# A two-helix minibinder against a fungal AA1-like protein

The target was an AA1-like domain-containing protein from the fungal order Pleosporales, and the sequence may represent just one domain.

Target sequence: MQFSTILASTVLAFATGITAAPTPGQVTLRIFNDQSGINSEATIAADGKPNYITTIFANTAIGNAGFVGTSAQLVQFSDTTKCTLVNQNGWNWTIELDGRSKNFADLDGDVTKPIPTWIGGFTFQCSQA

Starting 71-residue minibinder: GAYRYADMSAEQNETLLLFVRKYFTYAKKGVISARVTRERLRNLEEIAREAGNEEALELAREALRYVDENQ

Structure prediction before any mutation:
Amino acid sequence: MQFSTILASTVLAFATGITAAPTPGQVTLRIFNDQSGINSEATIAADGKPNYITTIFANTAIGNAGFVGTSAQLVQFSDTTKCTLVNQNGWNWTIELDGRSKNFADLDGDVTKPIPTWIGGFTFQCSQA
Amino acid sequence: GAYRYADMSAEQNETLLLFVRKYFTYAKKGVISARVTRERLRNLEEIAREAGNEEALELAREALRYVDENQ
Repeated sequence: MQFSTILASTVLAFATGITAAPTPGQVTLRIFNDQSGINSEATIAADGKPNYITTIFANTAIGNAGFVGTSAQLVQFSDTTKCTLVNQNGWNWTIELDGRSKNFADLDGDVTKPIPTWIGGFTFQCSQA
Repeated sequence: GAYRYADMSAEQNETLLLFVRKYFTYAKKGVISARVTRERLRNLEEIAREAGNEEALELAREALRYVDENQ
């Protein structure tokens, strides 16, 4: 009986290694609200598919506070990562982020005071080589 | 290894400097809390150090000293 348990432990170690090896490329976005001092992160696959901000930030500090932010930052990415935040509910507004030149973006555009901006109508999508 | 900030472009280094200036301005105007300001500046300081951006690094350190001295 106990020797069978030991074999099961060996199988679990094998499964852990397999899960880590085939993980597709990932990108993590952090949204900050400088007015409230909260921030939180969401991670997506870099597969080009759109991800609603209301979905990927659900049950995070930013989501629980109503999906407002003052800036965005890529915090897990590669130098080939290319992303957009795209307004799906209102004027055509696209914010570009990438792993080489634009891994920070202002959401509020005011350098003299924070103005939290609602991004719940946006999607976030990334690709990488 | 993933590249975090080791190959940051000239444009991103300029953006880093502008963000440091933004939070230094916030500190001087008192429009956000000292704790938030310090948190953001320490993050930018770490990025500037990893990127080898001496101008942004020195400015972030100056801004942090200002926050400590005025809070």

The site was a patch of strands bearing target F32, S71, Q73, F104 and D106. Loops bordered it, carrying D34, F77, the stretch from G99 to N103 and the stretch from D110 to P114. The binder met it with an N-terminal loop, two helices and their connecting loop.

Nothing here was measured: the structures were predicted, and every statement about binding was inferred from them. Each candidate was made from the best design so far, called the reference, and compared with it.

## The helical face

The first candidate combined Y26G and R40H. On helix 1, Y26 had covered target V111 to P114 and hydrogen-bonded to the D110 backbone. On helix 2, R40 had lain against target F32, forming a salt bridge with D34 and a hydrogen bond with S71. The predicted loss was large, and no reliable binding pose emerged. Glycine offers no ring and histidine lacks arginine's reach and dependable charge, so either could have been responsible.

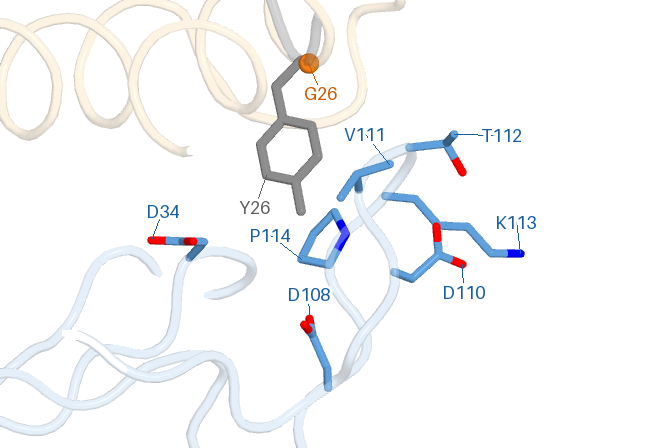
Y26G overlaid on the earlier pose near target D110 to P114, with the old side chain gray, the new one orange and target residues blue. Throughout, dashed lines are the polar contacts of just the one model drawn; only those that persist from model to model count as bonds in the text.

K22F and I47V replaced a helix 1 lysine paired with target D106 and D108, and a helix 2 isoleucine resting on target F104. This candidate scored far below the reference and could not be placed with confidence. An uncharged ring facing two carboxylates was a plausible cause, though the shorter valine may have contributed.

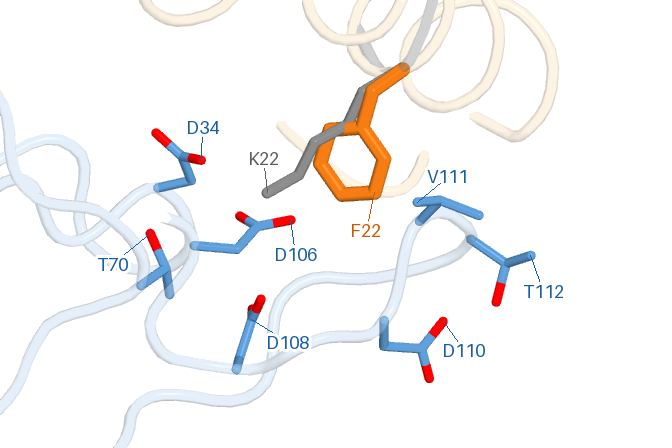
K22F overlaid on the earlier pose near target D106 and D108.

## The N-terminal loop and the start of helix 1

A10P changed a residue at the start of helix 1 that had no consistent contact with the target. Predicted binding was much stronger, and this became the reference. Proline made no steady contact either, but binder M8 now met target F77 and binder S9 gained a hydrogen bond to target S101. Proline suits a helix's first turn and may have steadied the preceding loop.

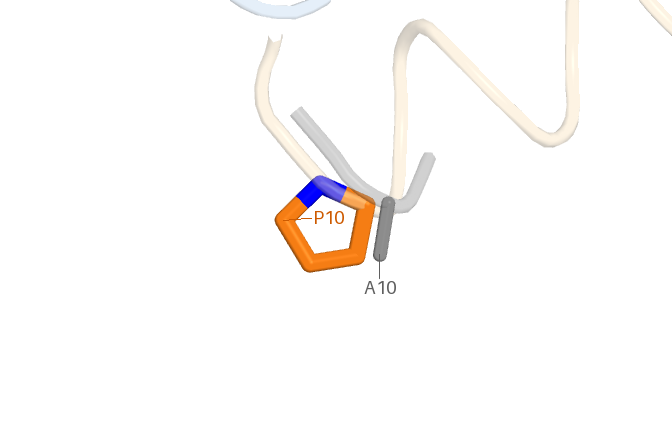
A10P, with no target residue close enough to be drawn.

Y5L, Q12M, F19I and I47M came together. Y5 had grazed target Q73, F77 and N103, while Q12 had hydrogen-bonded to target S101 and N103. F19 had covered target S71 and F104 to D106, and I47 had touched F104. The result was a large predicted loss. The pose shifted, M12 made contacts without hydrogen bonds, I19 kept only F104, and M47 left it. Binder R4 and S9 lost backbone bonds to target V75 and R100, suggesting a loosened N-terminal loop.

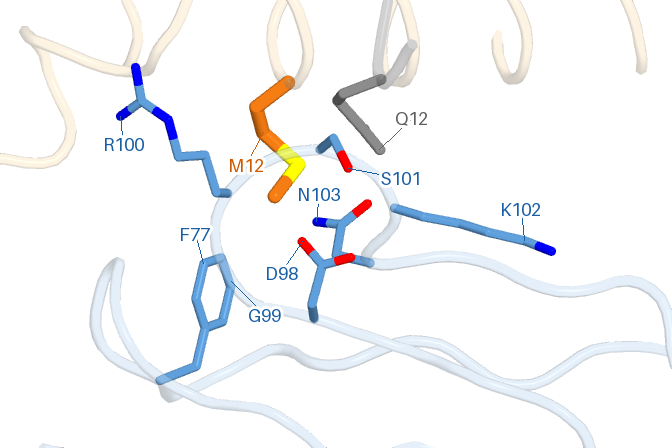
Q12M among target F77 and G99 to N103.

A2V, R4F, E11A and I32V formed the next candidate. A2 had been free of steady contact, R4 had bonded to the target V75 backbone, E11 had brushed target S101, and I32 had touched target D34 and P114. It scored below the reference. V2, F4 and A11 made only glancing contacts, and V32 kept just P114. The bond to V75 vanished, as did the binder S9 backbone pairing with target R100, which may explain the decline.

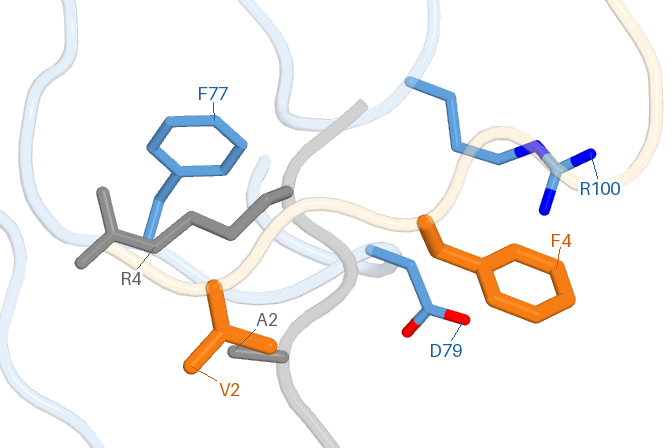
R4F and A2V near target F77, D79 and R100, with the old binder overlaid on the new pose.

D7N and Q12F altered a loop aspartate with a backbone hydrogen bond to target R100, and the glutamine bonded to target S101 and N103. The pair brought a large predicted gain and was carried forward. N7 kept the backbone bond, F12 lay against target S101, N103 and F104, and binder Y5 settled onto target F77. A ring covering this loop may have outweighed the lost hydrogen bonds, although the two replacements were not separated.

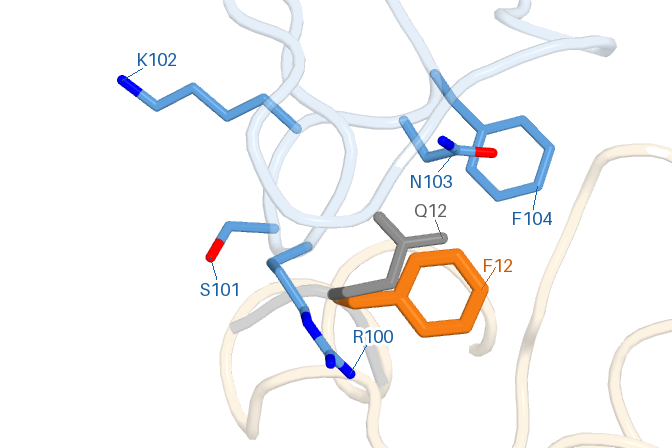
Q12F beside target S101, N103 and F104.

## The helices and their connecting loop

Y23R and R40V changed two partners of target D34: the helix 1 tyrosine hydrogen-bonded to it and the arginine paired with it. Predicted binding was much weaker. R23 formed salt bridges with target D34 and D106, but V40 only skimmed F32 and D34. A positive charge supplied from elsewhere apparently could not make up for the original pair's fit.

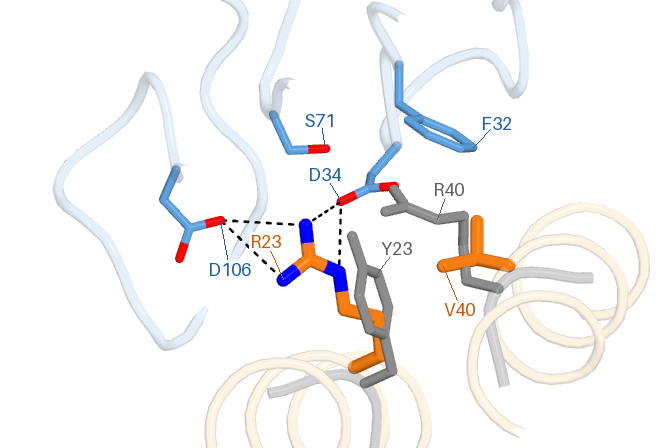
Y23R and R40V with target F32, D34, S71 and D106.

N7Q and Y26F lengthened the residue bonded to target R100 and removed the hydroxyl from the ring covering target V111 to P114. The candidate scored far below the reference. Both new residues kept those contacts, while binder S9 and E11 lost some packing around target S101 and K102. Such modest changes did not readily explain so large a drop.

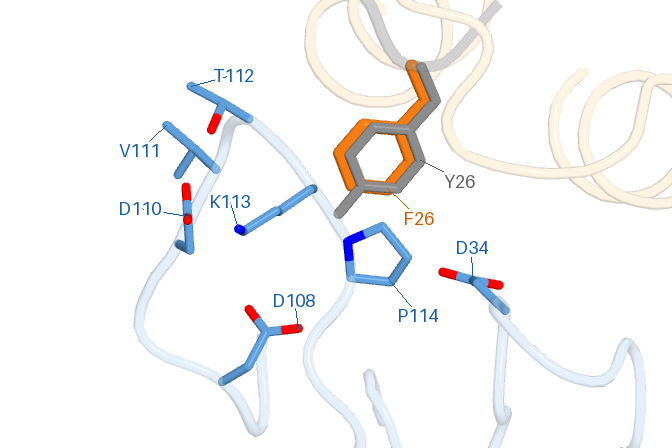
Y26F beside target D110 to P114.

Next came A2N, T15N, F19W and K29R. A2 had no steady partner, T15 had touched target F104, F19 had covered target S71, F104 and D106, and K29 had grazed target T112. Predicted binding was stronger, and all four entered the reference. W19 also reached target A105, R29 sat more firmly on T112, and binder E39 gained a hydrogen bond to target N39. N2 stayed free and N15 only brushed target S101 and K102. Broader coverage by the larger side chains may have helped, but none could be credited alone.

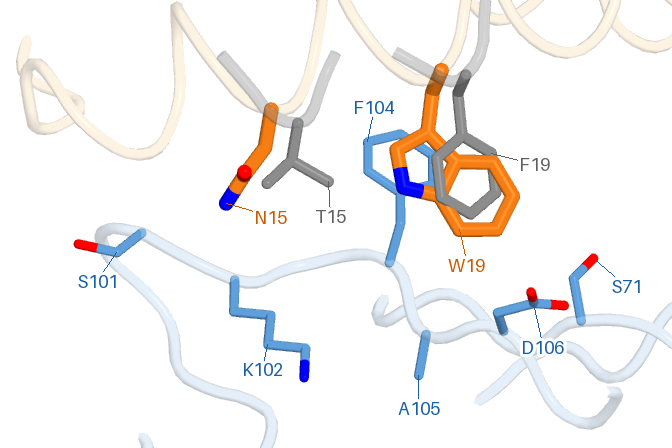
F19W and T15N near target S71, S101, K102 and F104 to D106.

I32V, now alone, shortened the connecting-loop residue touching target D34 and P114. Predicted binding was essentially unchanged, and the reference was retained. Valine kept P114 but lost D34, and the bond from binder E39 to target N39 disappeared. Both lost contacts therefore seemed dispensable.

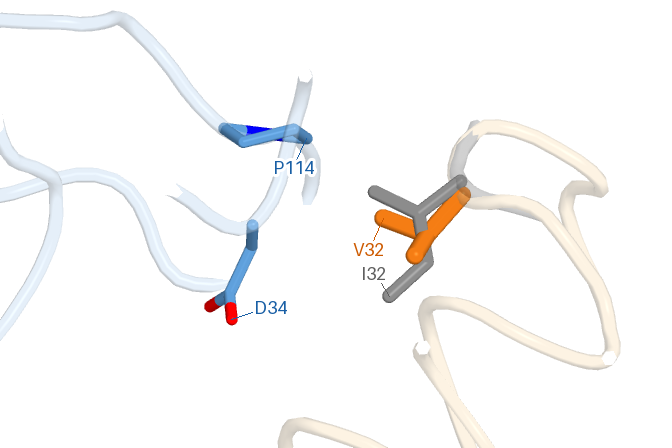
I32V near target D34 and P114.

W19F and L44F changed two residues that met target F104, one from each helix, with W19 also touching S71, A105 and D106. The candidate scored level with the reference and was not adopted. Both phenylalanines contacted F104, F19 lost S71, and binder N15 bonded to the F104 backbone. This patch appeared to accept more than one arrangement of bulky nonpolar groups.

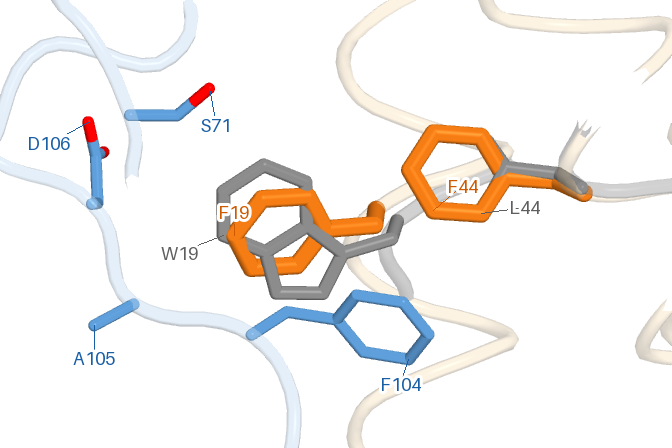
W19F and L44F around target S71 and F104 to D106.

## The flanking loops and the central strands

M8F, Y26R, V36L and R40Q spanned the interface. M8 had touched target F77 and R100, Y26 target T112 to P114, V36 target D34, and R40 target F32, D34 and S71. A large predicted loss followed, with no trustworthy pose. Removing the ring at 26 and the charge at 40 offered a likely explanation, though the other replacements could have contributed.

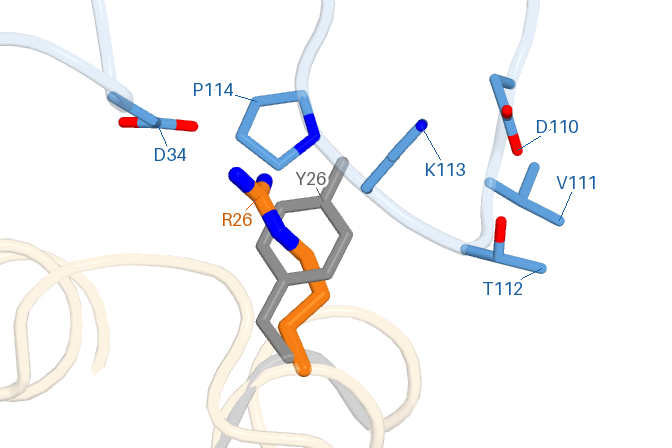
Y26R overlaid on the earlier pose near target D110 to P114.

Another candidate carried N7Y, S9E, N15H and Y26E. N7 and S9 had hydrogen-bonded to target R100, and S9 also to S101. N15 had skimmed target S101 and K102, while Y26 had covered target T112 to P114. It scored far below the reference, and its placement was uncertain. Losing both the serine hydroxyl and the tyrosine ring may have weakened the grip on both flanking loops.

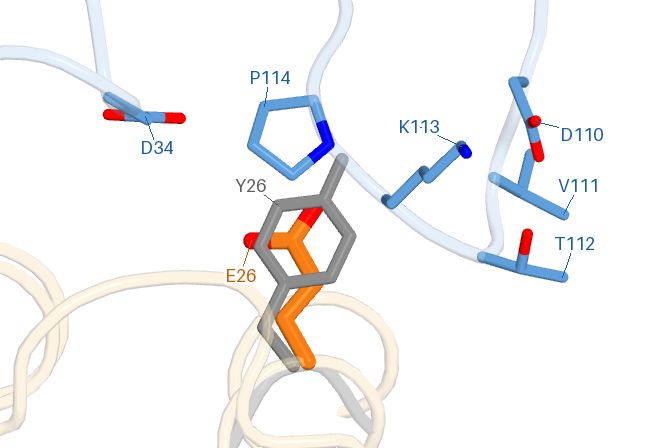
Y26E overlaid on the earlier pose near target D110 to P114.

N7T, L16M, R35K and N43Q were chemically milder. N7 had bonded to target R100, L16 had touched target F104, R35 had grazed target S36 and G37, and N43 had hydrogen-bonded to target Q73. Predicted binding was much weaker. T7, M16 and K35 had no lasting contacts, Q43 touched target F32 instead, and binder S9 lost bonds to target R100 and S101. Side-chain shape and length probably mattered here as well as chemical class.

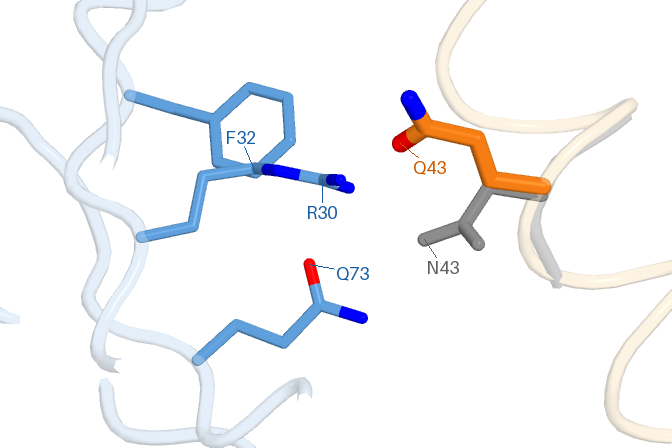
N43Q near target R30, F32 and Q73.

F12Q, R29K, V31T and I32L affected both flanks. F12 had rested on target S101 and N103, R29 on target T112, V31 on target K113 and P114, and I32 on target D34 and P114. The outcome was a predicted loss. Q12 hydrogen-bonded to target G99 and N103, and L32 kept its contacts, but K29 lost T112 and T31 lost P114. Binder N7 and S9 also gave up backbone bonds to target R100, which the new hydrogen bonds apparently did not offset.

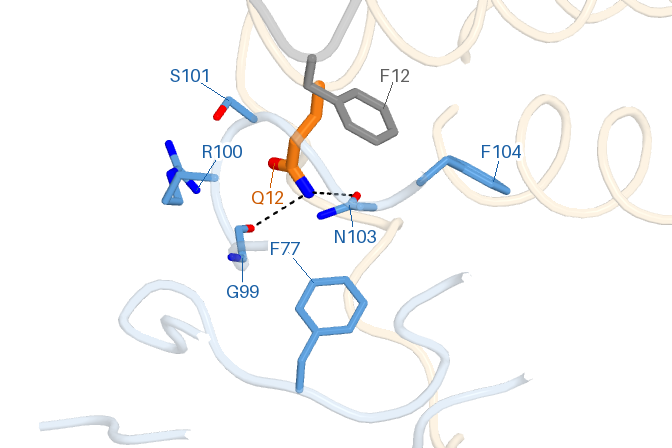
F12Q among target G99, R100, S101, N103 and F104.

F12Y and Y26D changed the rings against target S101 and N103 on one side and T112 to P114 on the other. This candidate scored far below the reference, without a dependable pose. A short carboxylate could hardly replace tyrosine's surface, although the added hydroxyl at 12 may also have interfered.

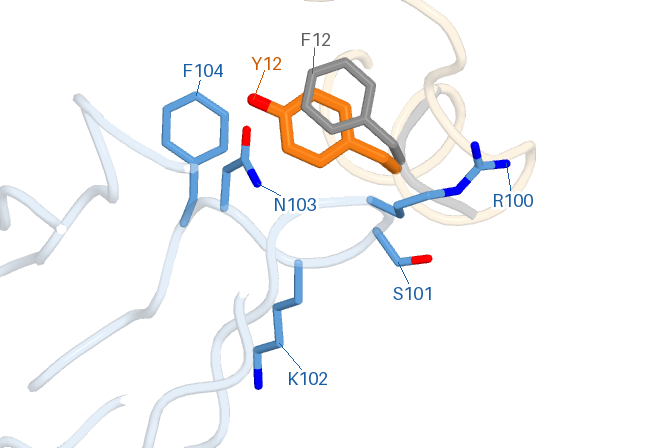
F12Y overlaid on the earlier pose near target R100 to F104.

R4M, I32Y, R40S and L44H were combined. R4 had engaged target V75 and F77, I32 target D34 and P114, R40 target F32, D34 and S71, and L44 target F104. The predicted loss was large, and the model found no convincing placement. Serine could not supply the salt bridge and histidine brought polarity to a nonpolar patch, but the individual effects remained unresolved.

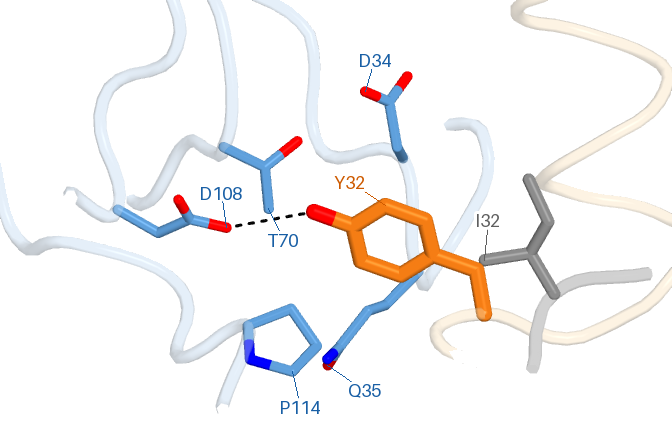
I32Y near target D34, Q35, D108 and P114.

## The whole interface

The best design carried A2N, D7N, A10P, Q12F, T15N, F19W and K29R. It scored far above the start, with a confidently predicted interface.

Final sequence: GNYRYANMSPEFNENLLLWVRKYFTYAKRGVISARVTRERLRNLEEIAREAGNEEALELAREALRYVDENQ

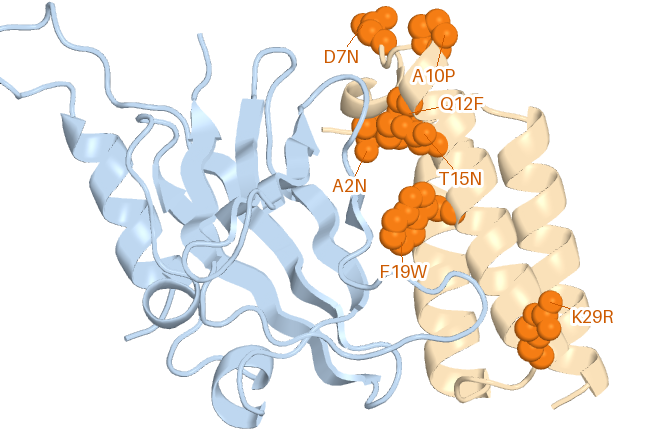
The final complex, with the target pale blue, the binder pale orange and side chains that differ from the start as orange spheres.

The predictions favored a nonpolar cluster around target F104, built from binder L16, L44, I47 and an aromatic residue at 19. Beside it, they favored binder R40 and Y23 engaging target D34, K22 pairing with target D106, and N43 bonding to target Q73.

On one flank, the preferred binder laid Y26 against target T112 to P114, supported by R29, V31 and isoleucine or valine at 32. On the other, it set F12 against target S101 and N103, bonded R4 to target V75, and held target R100 through N7 and S9. Proline at 10, which made no steady contact itself, was the only replacement to give a predicted gain alone.

The predictions argued against loosening that N-terminal loop or replacing Y26 or R40. Every candidate that changed either residue scored far lower, though always with other replacements present. Even phenylalanine at 26 was no safe substitute on this evidence.